# A nanobody interface with a Curtobacterium DUF3263 protein

The target was a DUF3263 domain-containing protein from Curtobacterium.

Target sequence: MGTNFGTTQVPKLTSEARNLLEFESAQPRNDRRKEAAIRDTFGYSWVRYQQKLHALVTTQAAVAAYPMVCARVQRISGRNGLRQSVAS

Starting nanobody, numbered sequentially rather than by an antibody scheme: QVQLQESGGGLVQAGGSLRLSCTYSGQISSNFVVGWFRQAPGKERETVATIRVSDGYTQYADAVKGRFTISRDNAKDTVYLEMNSLKPEDTAVYYCASFSLDSRLLLTENWGQGTQVTVSS

All structures and effects on binding were computed, not measured, and may be mistaken.

## CDR3 and CDR2 in the starting complex

The first design made the substitutions L107F/E109S in the binder's CDR3, and it scored far below the starting nanobody. L107 had rested on target V63, C70 and A71, with its backbone hydrogen-bonded to target Q74, while E109 had formed a salt bridge with target R75. The variant could not be placed reliably on the target. Serine lacks the charge for that bridge, and phenylalanine may have been too bulky for the leucine site. The starting nanobody remained the template, the best design so far and the basis for further substitutions.

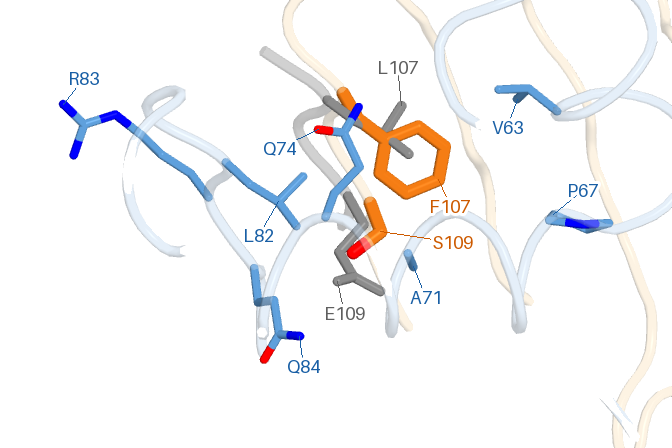
L107F/E109S near target V63, P67, A71 and Q74, with old side chains in gray, new ones in orange and target residues in blue. The close-ups each come from a single predicted structure, whose polar contacts are dashed; only those that persist from model to model count as bonds in the text.

With R52H/L105F, predicted affinity fell steeply. In the template, R52 of CDR2 lay against target V10, and L105 of CDR3 touched target T58 and made a backbone hydrogen bond to target Q74. No dependable binding geometry emerged for the variant. Both substitutions put a rigid ring in place of a more flexible side chain, and either could have spoiled the fit.

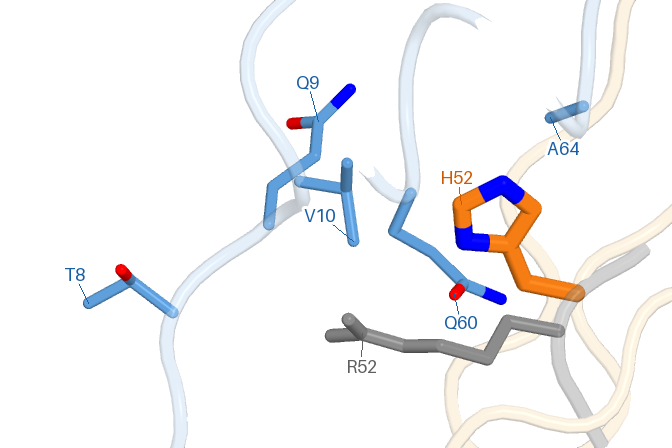
R52H beside target T8, Q9, V10, Q60 and A64.

L107E/E109Y underperformed the template by a wide margin in silico. Its own contacts were uncertain, but the chemistry suggested a cause. Glutamate brought a charge to the largely nonpolar patch of target V63, C70 and A71, and tyrosine removed the charge that had paired with target R75.

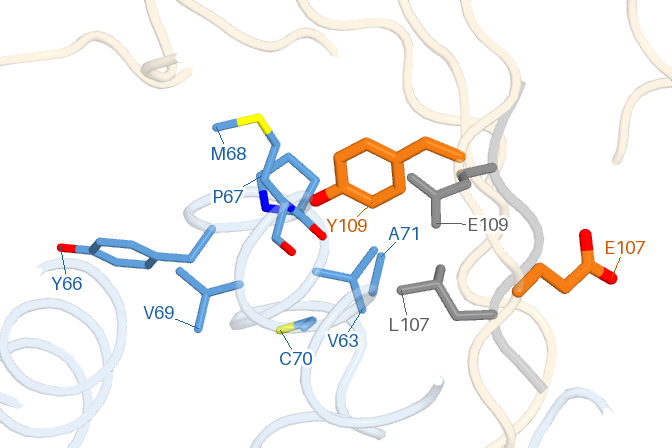
L107E/E109Y laid onto the earlier pose, near target V63, P67, M68, C70 and A71.

## CDR2 at target K12 and Q60, and the CDR3 leucines

I28T/R52D scored above the template. Binder position 28, in CDR1, had no lasting contact with the target before or after. At position 52, aspartate exchanged arginine's packing on target V10 for a hydrogen bond to target Q60, and the nanobody shifted. Binder D55 gained a salt bridge with target K12, binder Y57 moved from target A64 to Q9, and the backbone of binder T58 hydrogen-bonded to that same Q9. Removing a positive charge near target K12 plausibly let CDR2 settle against this loop, although a contribution from I28T could not be excluded. Both substitutions entered the template.

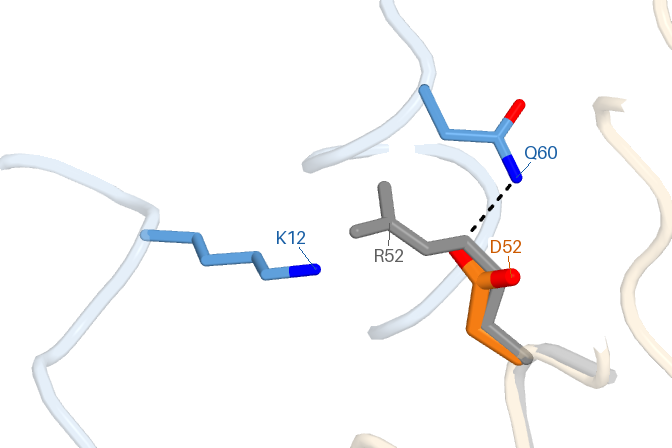
R52D with target K12 and Q60, the earlier binder laid onto the variant's pose.

D52L/L105M made the modelled interaction much weaker. Leucine could not keep the hydrogen bond to target Q60 and leaned on target V10 instead. The binder moved, losing the salt bridge from its D55 to target K12 and the packing of its Y57 on target Q9 and K12. Binder M105 still touched target T58 but lacked the backbone bond to target Q74. These losses suggested that position 52 needed a polar or acidic group, beyond simply being rid of arginine.

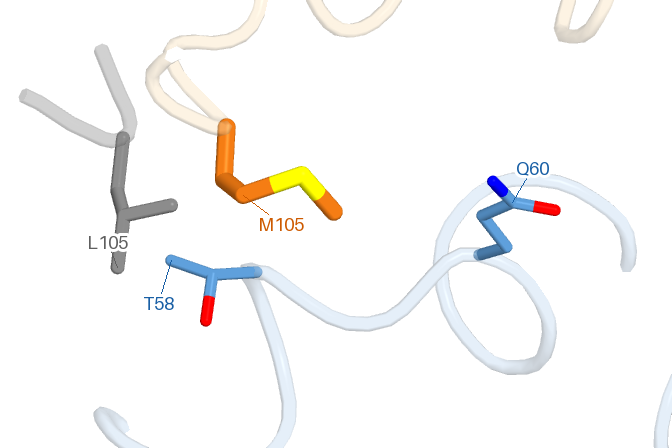
L105M beside target T58 and Q60.

For Y57F/L107Q, predicted affinity dropped far below the template's. Binder Y57 had lain along target Q9 and K12, and phenylalanine kept its ring but not its hydroxyl. Glutamine offered a polar amide to target V63, C70 and A71, a surface probably better suited to leucine. Without a trustworthy model of the new complex, neither effect could be confirmed.

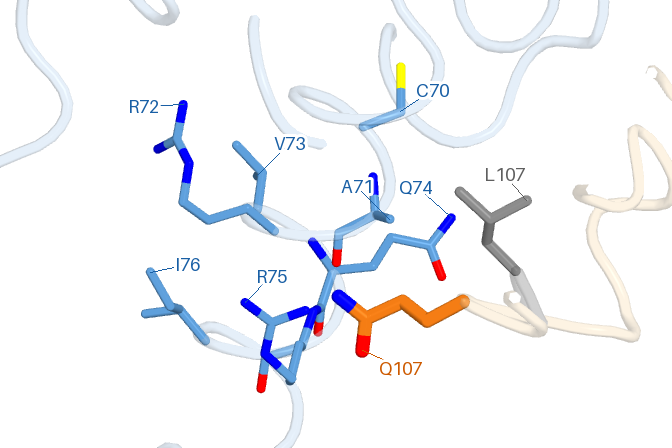
L107Q laid onto the earlier pose, near target C70, A71, Q74 and R75.

D52E/L105V outperformed the template in silico. Glutamate, one methylene longer than aspartate, kept the hydrogen bond to target Q60 while also forming a salt bridge with target K12 and packing against target A64. Binder V105 stayed on target T58 but lost the backbone bond to target Q74. The longer reach of the acid probably outweighed any cost in CDR3. This design became the template.

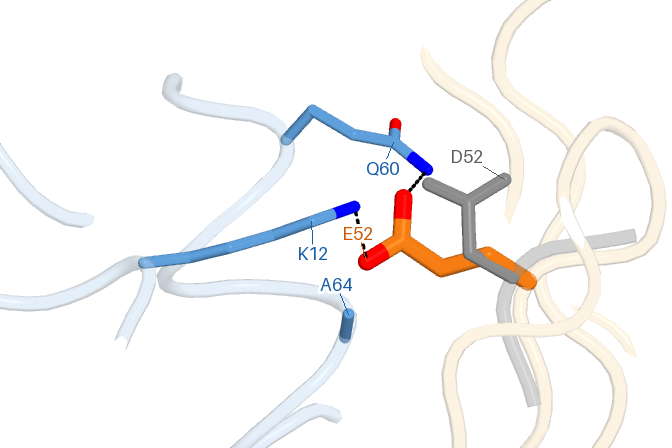
D52E among target K12, Q60 and A64.

## The helical face from target V63 to R75

L107M/E109I scored far below the template. Methionine preserved the nonpolar character facing target V63, C70 and A71, but not leucine's branched shape, and isoleucine could not pair with target R75. The variant had no well-defined pose, and the missing charge alone might have accounted for the decline.

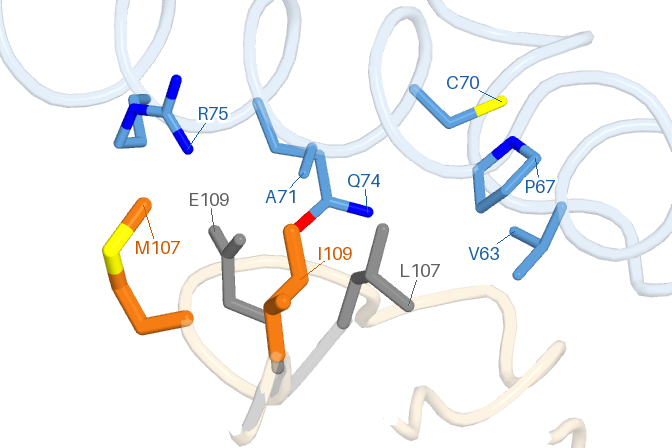
L107M/E109I laid onto the earlier pose, near target V63, C70, A71, Q74 and R75.

The modelled interaction became far weaker with L106Y/L107R. Binder L106 had only grazed target Q74, whereas L107 had covered the nonpolar patch beside it. A long, charged arginine on that patch, close to target R75, seemed the likelier cause, though the new contacts could not be established.

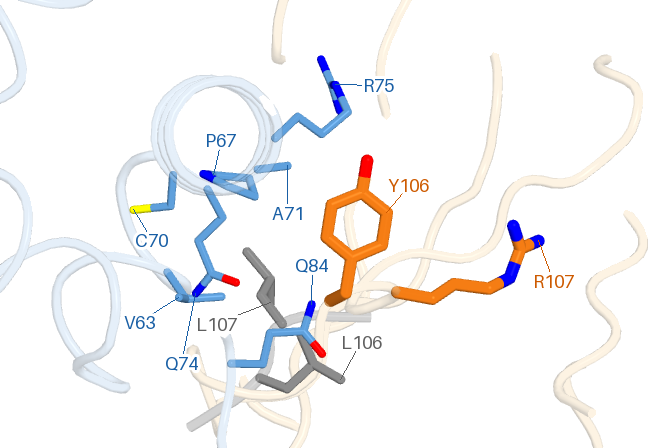
L106Y/L107R laid onto the earlier pose, near target V63, C70, A71, Q74 and R75.

T50I/Q59M, both in CDR2, brought a large fall in predicted affinity. Binder T50 had hydrogen-bonded to the backbone of target A64 and packed against target P67, and binder Q59 had rested on target A65. The variant's placement was uncertain. Isoleucine is branched like threonine but is larger and has no hydroxyl, so it could not have supplied the same hydrogen bond.

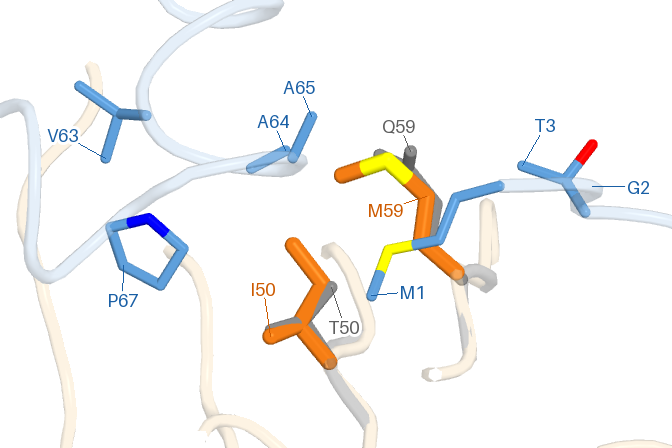
T50I/Q59M laid onto the earlier pose, near target V63, A64, A65 and P67.

E52L/L107F greatly underperformed the template in silico. The design removed the carboxylate that had engaged target K12 and Q60, and it enlarged the side chain facing target V63, C70 and A71. No convincing complex was obtained, possibly because both CDR2 and CDR3 were disturbed at once.

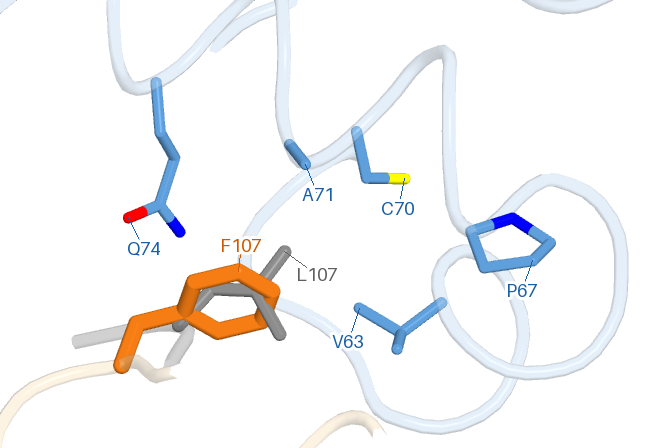
L107F laid onto the earlier pose, near target V63, P67, C70, A71 and Q74.

## Around target P67, Q60 and T58

F32E/F99M scored far below the template. F32 in CDR1 had merely brushed target Q60, while F99 in CDR3 had sat against target P67. Aromatic rings often pack well on proline, and a flexible methionine may have been a poor replacement. The variant's geometry was too uncertain to tell this apart from an effect of the new charge in CDR1.

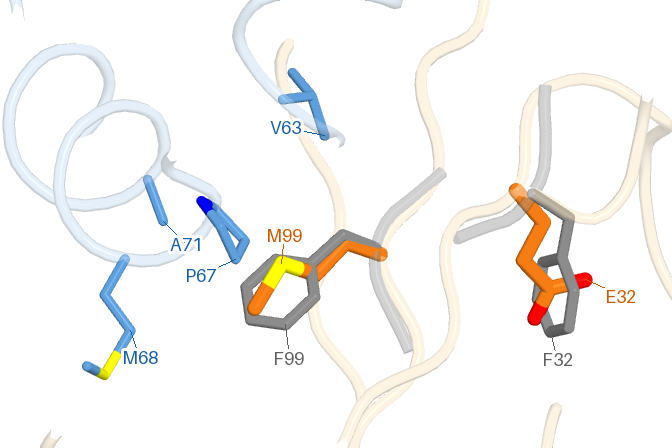
F32E/F99M laid onto the earlier pose, with target V63, P67, M68 and A71.

With T50Q/F99V, the modelled interaction weakened sharply. Both original binder residues had touched target P67, and the variant found no reliable seat. Glutamine can form hydrogen bonds but was probably too long to reproduce threonine's bond to the backbone of target A64. Valine offered much less packing surface than phenylalanine.

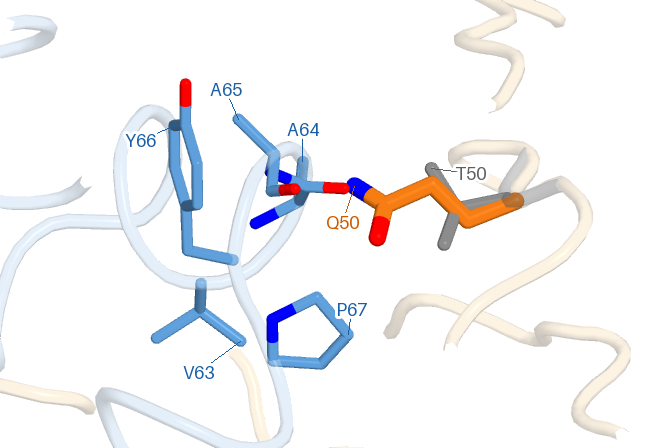
T50Q laid onto the earlier pose, near target V63, A64, A65, Y66 and P67.

F32L/V105L raised predicted affinity. Returning leucine to binder position 105 kept the contact with target T58 and restored the backbone hydrogen bond to target Q74. Binder L32 made no persistent contact, but its neighbour N31 gained a backbone hydrogen bond to target Q60. Since the new bonds came from the binder's main chain, the substitutions may have acted by adjusting loop shape. Both were carried into the template, with their separate shares unknown.

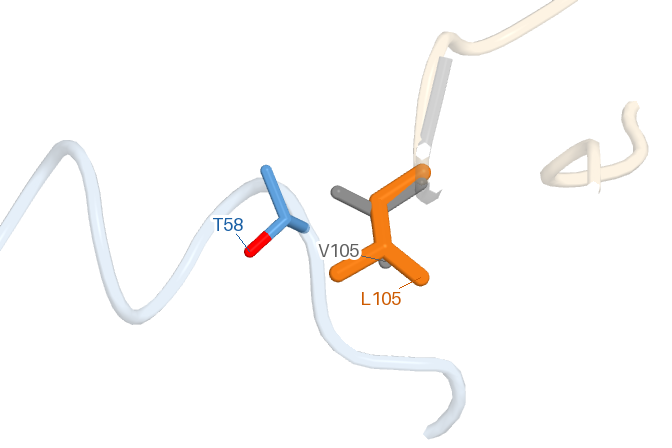
V105L beside target T58.

## The target loop from Q9 to K12 and the neighbouring helix

Y57W/L101K underperformed the template heavily in silico. In the template, binder Y57 packed against target Q9 and K12 and hydrogen-bonded to the backbone of target V10 and K12, while binder L101 lay on target T58, T59 and V63. Tryptophan is larger than tyrosine and lacks its hydroxyl, and lysine brought a charge to an uncharged packing site. Either could have explained why no clear binding mode was found.

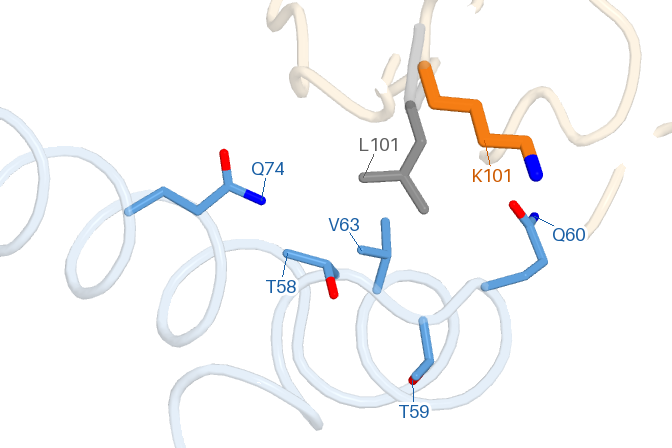
L101K laid onto the earlier pose, near target T58, T59, Q60 and V63.

Predicted affinity fell a long way with T50I/L106I. The new contacts could not be assigned, but L106I was a mild change at a binder residue that scarcely reached target Q74. Loss of the hydrogen bond from binder T50 to the backbone of target A64 was the more plausible cause, consistent with the earlier designs that replaced this threonine.

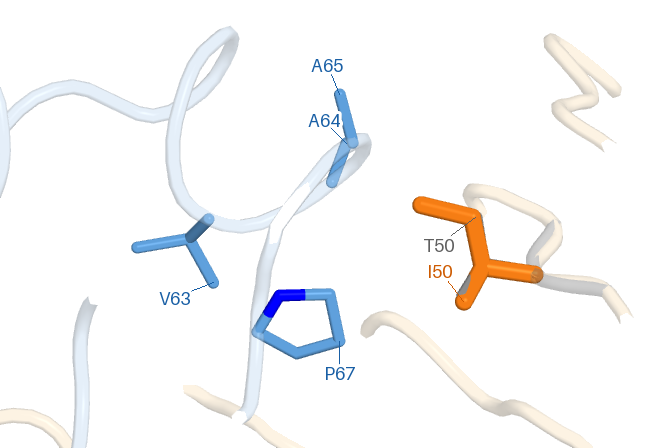
T50I laid onto the earlier pose, near target V63, A64, A65 and P67.

E52R/Y57D scored far below the template. Arginine lay against target V10 and Q60 without glutamate's salt bridge or hydrogen bond, and the short aspartate only skimmed target V10 where tyrosine had held the loop. The nanobody shifted, its D55 parted from target K12, and its T58 lost the hydrogen bonds to target Q9. An acid at position 57 apparently could not stand in for one at position 52.

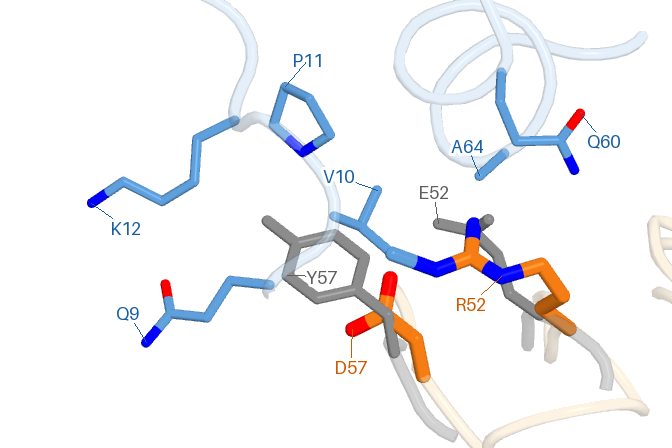
E52R/Y57D with target Q9, V10, P11, K12, Q60 and A64.

## The interface as a whole

The best design was the template produced by F32L/V105L. It differed from the starting nanobody by I28T/F32L/R52E, scored far above it, and had a confidently predicted interface.

Final sequence: QVQLQESGGGLVQAGGSLRLSCTYSGQTSSNLVVGWFRQAPGKERETVATIEVSDGYTQYADAVKGRFTISRDNAKDTVYLEMNSLKPEDTAVYYCASFSLDSRLLLTENWGQGTQVTVSS

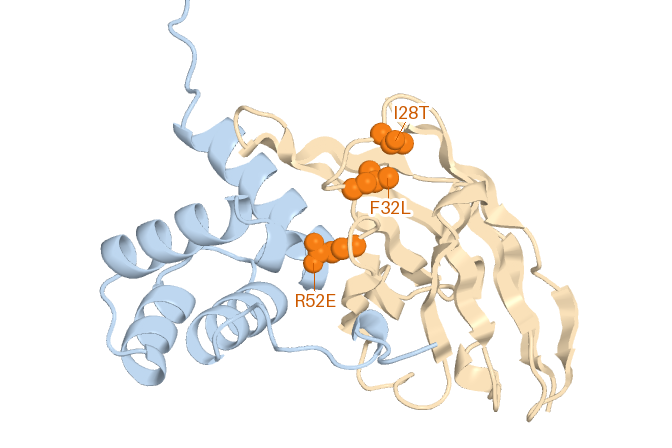
The final complex, with the target in pale blue, the binder in pale orange and the side chains that differ from the start as orange spheres.

Substitutions were always made in pairs, so preferences at single positions remained inferences. In CDR2, the predictions favored an acid at position 52, particularly a glutamate long enough to reach both target K12 and Q60. Around it, binder D55 paired with target K12, Y57 and T58 of the binder held the target's Q9 to K12 loop, and binder Q59 hydrogen-bonded to target R18. They also favored a small hydroxyl-bearing residue at position 50, facing the backbone of target A64.

Along the target's helical face, the predictions favored keeping the binder's aromatic F99 on target P67, its leucines at 101, 105 and 107, and its acidic E109 opposite target R75. Framework residues F37, R45 and W111 covered target M68 but were never varied. The changes to avoid, according to the predictions, were a basic or nonpolar residue at binder position 52, a larger residue at 50, loss of the tyrosine at 57, the ring at 99 or the acid at 109, and charge, polarity or extra bulk in place of the packing leucines of CDR3.